# Reading a nanobody interface with a bacterial cupin domain

The target is a cupin domain from bacteria: MILNNKPKMLDTTIIENNWRSRGFSFELWEDPPGQIWKDFRHETDELFMLLEGEVILTVGNKTLKPAIGEEVLIPAGVDHTVQTSSTTGSRWYYGYKIRR

The starting binder is a nanobody (VHH), numbered sequentially along its chain: QVQLVESGGGLVQPGGSLRLSCAASGFTFSLYIMNWVRQPPGKGLEWVSDISASGELTTYADSVEGRFTIIRDNDKKMVYLQMTSLKTEDTAVYYCARGKGPHLPLNRLLYLDYEGQGTQVTVSS

All structures and binding effects described here are computed rather than measured.

## The binder's long loop

Problem: P102 sits in the binder's long third loop. How does P102V compare with the starting design?

Solution: It ranks far lower. The proline nestles against the target's W29, W37, W92 and Y94, while its backbone hydrogen-bonds to Y94 and Y96. With valine, the model finds no reliable placement for the binder. Valine is also nonpolar, so proline's ring shape or backbone restraint probably matters.

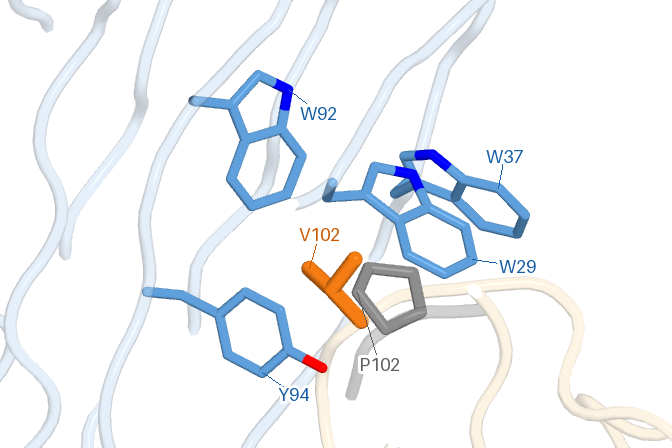
P102V, with the old side chain in gray, the new one in orange, and target residues W29, W37, W92 and Y94 in blue. In every panel, a dashed line is a polar contact in that particular model; the text goes by what most predictions agree on, which may be fewer bonds.

Problem: Farther along that loop, what does L106P do?

Solution: Predicted affinity is about the same, and the starting design remains the running best. Leucine rests against the target's R41, whereas proline makes no lasting contact, which suggests that this packing contributes little.

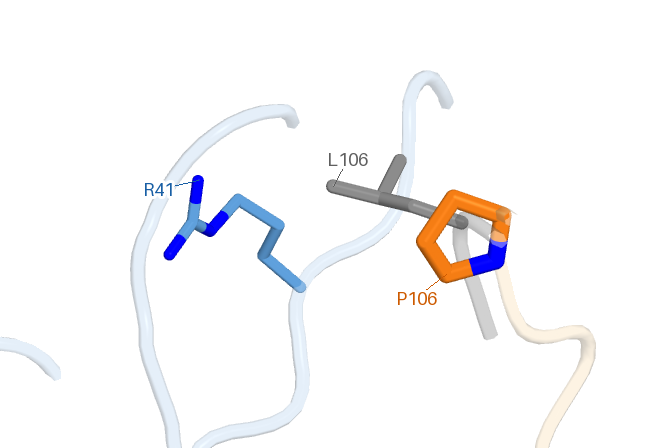
L106P beside target residue R41.

Problem: How does the binder fare with the small polar side chain of P102N?

Solution: By the model, it is far less likely to bind. Proline's fit among the target's aromatic rings gives way to an uncertain complex. Asparagine frees the backbone and offers an amide, probably a poor replacement for a compact nonpolar ring.

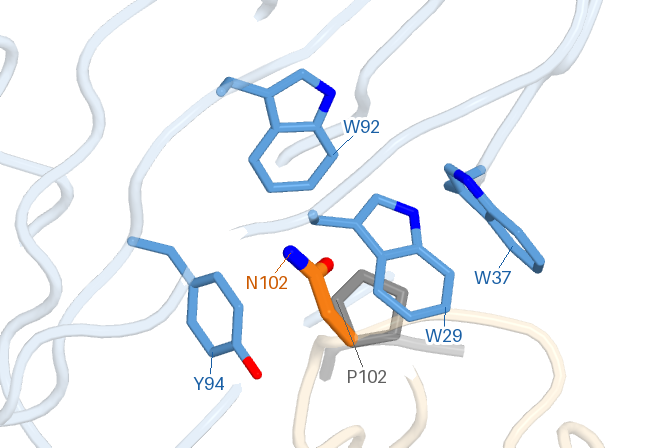
P102N with target residues W29, W37, W92 and Y94.

Problem: What happens when P102E puts a negative charge there?

Solution: Predicted affinity is far lower. No dependable binding arrangement replaces the one in which proline meets the aromatic cluster. Besides losing the ring, this variant would presumably pay to strip water from a carboxylate.

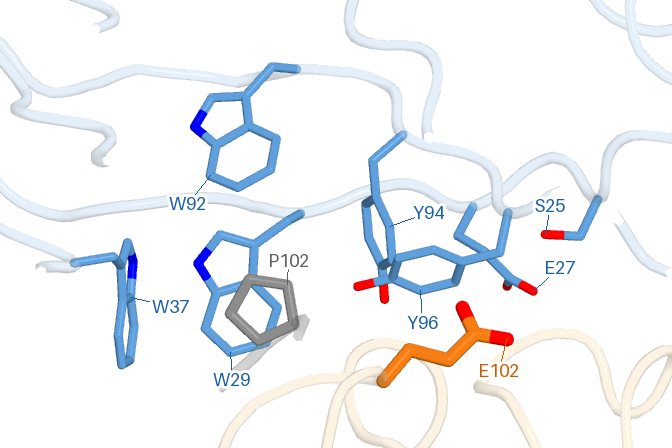
P102E, laid onto the earlier design's pose, with target residues including W29, W37, W92, Y94 and Y96.

Problem: H103P places a proline at the next loop position. How does it rank?

Solution: Far lower than the running best. Histidine lies against the target's F40 and H42 and hydrogen-bonds to Y96, but the proline variant cannot be placed with confidence. Proline lacks histidine's polar ring and a backbone NH, and it may also bend the loop out of shape.

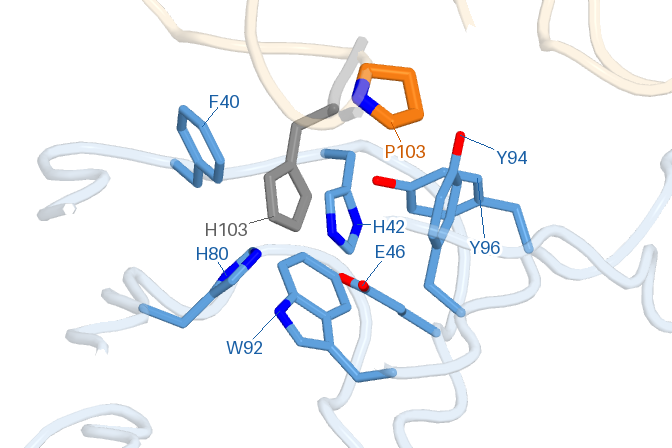
H103P with target residues including F40, H42, Y94 and Y96.

## CDR1, CDR2 and the interface margins

Problem: In CDR2, A53G removes a methyl group. What follows?

Solution: This variant ranks higher and becomes the running best. Both alanine and glycine only graze the target's E27, so contacts do not explain the gain. Glycine may let the turn between the binder's S52 and S54, which both hydrogen-bond to E27, settle more easily.

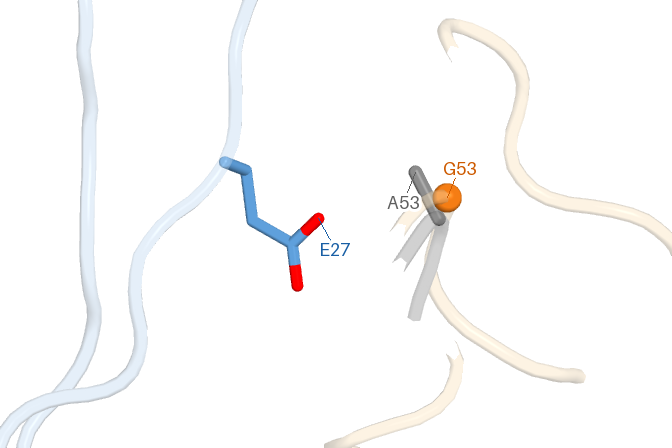
A53G near target residue E27.

Problem: With A53G carried forward, what is the effect of Y32N in CDR1?

Solution: Binding is less likely, by the model. Tyrosine and asparagine both touch the target's W29, but a small amide probably matches tryptophan less well than a broad aromatic ring does.

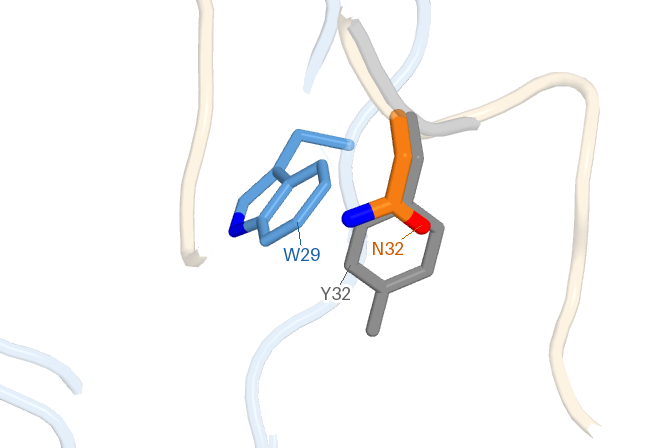
Y32N beside target residue W29.

Problem: L110S makes a position late in the long loop polar. How does it compare?

Solution: Predicted affinity is higher, and L110S joins A53G in the running best. Neither side chain makes a consistent contact with the target, and elsewhere the binder's L57 loses its packing against the target's Y96. These contacts do not account for the gain; an effect on loop shape is one possibility.

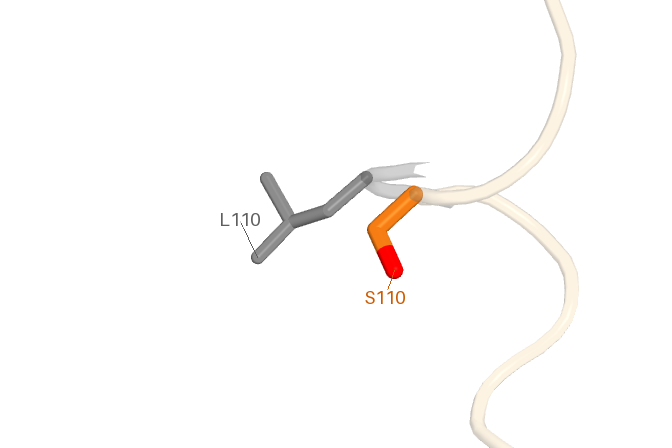
L110S, with no target residue close enough to be drawn.

## The target's aromatic cluster and the strand around E27

Problem: On the A53G/L110S design, what does the larger hydrophobic side chain of P102I do?

Solution: The variant ranks far lower. Proline still sits against the target's W29, W37, W92 and Y94 in the running best, while isoleucine leaves the binder's position uncertain. Nonpolar, polar and charged replacements all fare alike, which points to proline's particular geometry.

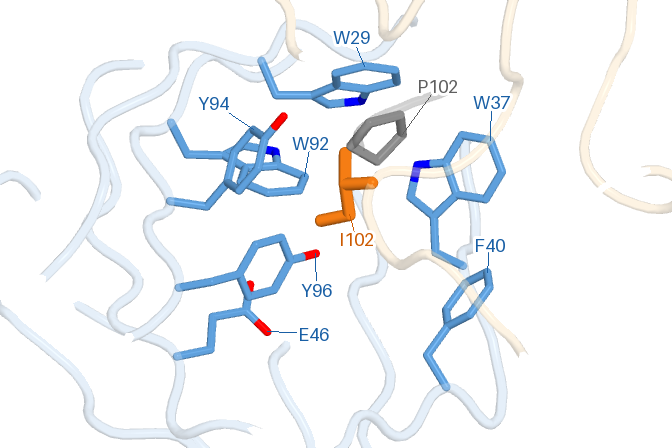
P102I with target residues including W29, W37, W92 and Y94.

Problem: S54N trades a hydroxyl for an amide in CDR2. What is the result?

Solution: The model makes this variant far less likely to bind. Serine hydrogen-bonds to the target's E27 through both backbone and side chain, and no trustworthy complex emerges with asparagine. An amide can also donate hydrogen bonds, but it may be too long for this close arrangement.

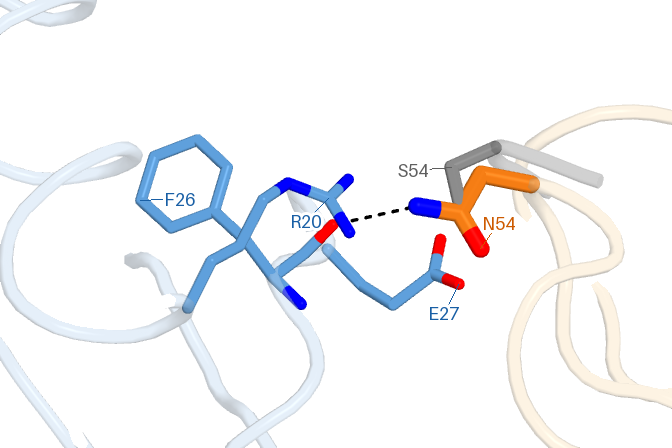
S54N with target residues R20, F26 and E27.

Problem: How does an aromatic ring in CDR1, from L31F, affect the design?

Solution: Predicted affinity is lower. Phenylalanine meets the same target residues as leucine, L28, W29 and E30, and the binder's L57 regains contact with the target's Y96. The contacts give no clear cause, though the rigid ring may fit this strand less comfortably.

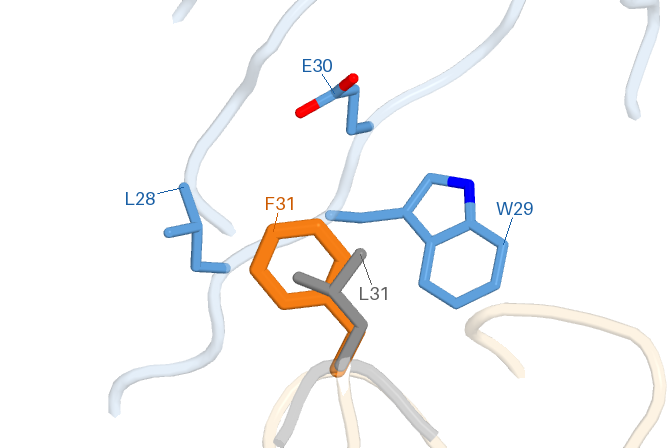
L31F against target residues L28, W29 and E30.

## The flanks of the interface

Problem: L104R brings a positive charge into the long loop. Where does it rank?

Solution: It comes out about level, and the change is not kept. In the running best, leucine leans on the target's F40, while arginine finds no stable partner. That contact appears dispensable.

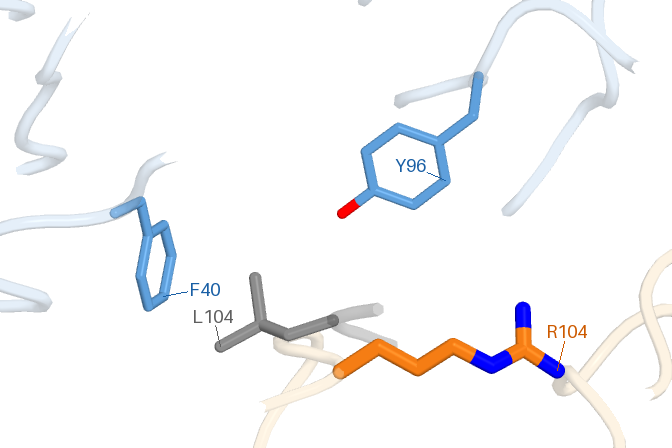
L104R with target residues F40 and Y96.

Problem: K100V removes a positive charge near the start of the same loop. What happens?

Solution: By the model, the variant is less likely to bind. Lysine only brushes the target's W29 and W37, whereas valine packs against W37. Meanwhile, the binder's L57 gains the target's Y96 and loses I98. Branched valine may shift the loop enough to outweigh its added packing.

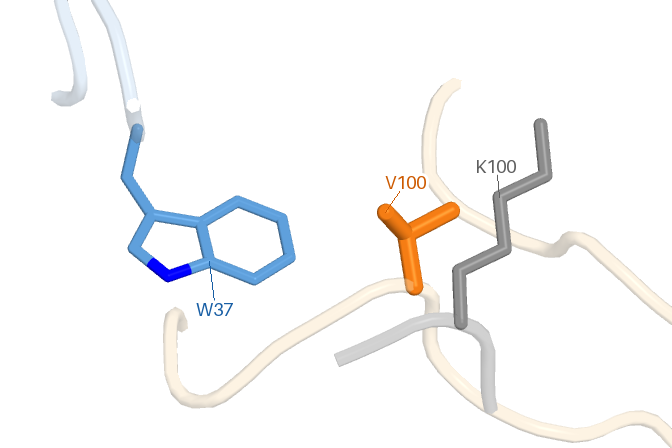
K100V beside target residue W37.

Problem: What comes of enlarging a CDR2 side chain with L57W?

Solution: It ranks lower. Leucine packs against the target's S25 and I98; tryptophan instead hydrogen-bonds to S25 and E27 and lies against Y96. The new bonds may not repay the lost I98 contact or the cost of accommodating a bulky ring.

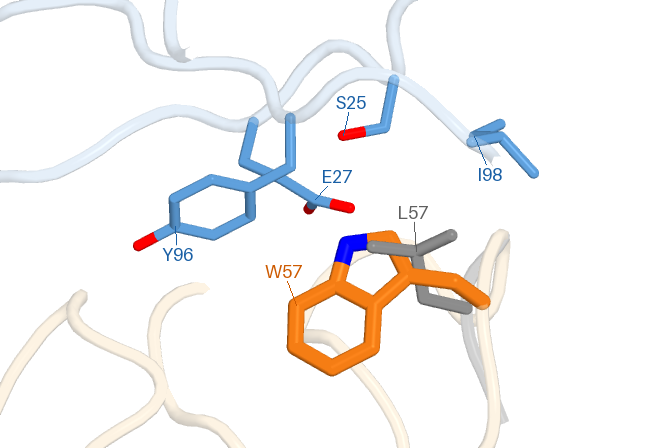
L57W with target residues S25, E27, Y96 and I98.

## CDR1 and CDR2 along the target's strand

Problem: I33P introduces a proline into CDR1. How does the design respond?

Solution: It is more likely to bind, by the model, so the running best becomes I33P/A53G/L110S. Neither residue holds a contact with the target, although the binder's L57 recovers its packing against the target's Y96. The benefit is probably indirect, perhaps from steadying the loop that presents the binder's L31 and Y32.

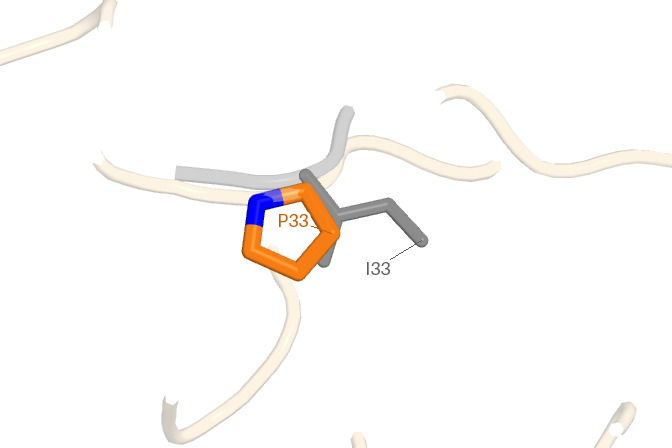
I33P, with no target residue near enough to appear.

Problem: What does S52N, a longer polar side chain in CDR2, do?

Solution: Predicted affinity is far lower. Asparagine keeps a hydrogen bond to the target's E27 and adds packing against it, but the binder's E56 loses its hydrogen bond to the backbone of the target's F26. The extra bulk plausibly pushes CDR2 out of register.

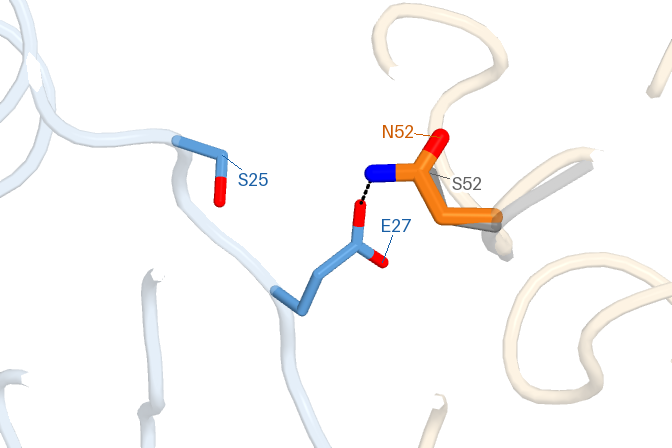
S52N with target residues S25 and E27.

## The whole interface

The best design overall is I33P/A53G/L110S, which ranks far higher than the start and has a confidently predicted interface. Its sequence is: QVQLVESGGGLVQPGGSLRLSCAASGFTFSLYPMNWVRQPPGKGLEWVSDISGSGELTTYADSVEGRFTIIRDNDKKMVYLQMTSLKTEDTAVYYCARGKGPHLPLNRLSYLDYEGQGTQVTVSS

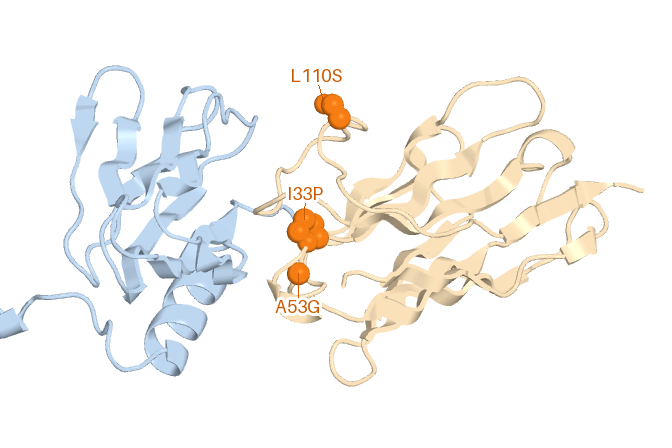
The final complex, with the target in pale blue, the binder in pale orange, and the changes I33P/A53G/L110S as orange spheres.

The predictions favor a proline at binder position 102, seated in the final design among the target's W29, W37, F40, W92 and Y94. Beside it, the binder's H103 now hydrogen-bonds through its backbone to the target's Y94 and Y96. The binder's P105 adds packing against the target's H42 and Y96, and its Y111 against the target's W37.

Facing the target's E27, they favor small hydrogen-bonding serines at binder positions 52 and 54. The binder's E56, never varied, forms a salt bridge with the target's R20 and a hydrogen bond to the F26 backbone. Leucine is preferred to a larger aromatic at binder positions 31 and 57, tyrosine to asparagine at 32, and lysine to valine at 100. Positions 104 and 106 tolerate the changes tried.

The predictions argue against replacing the binder's P102, putting proline at 103, or enlarging the side chains around the target's E27, even when that adds contacts. They favor keeping this core intact and adjusting positions that make little or no contact with the target, as with the binder's P33, G53 and S110.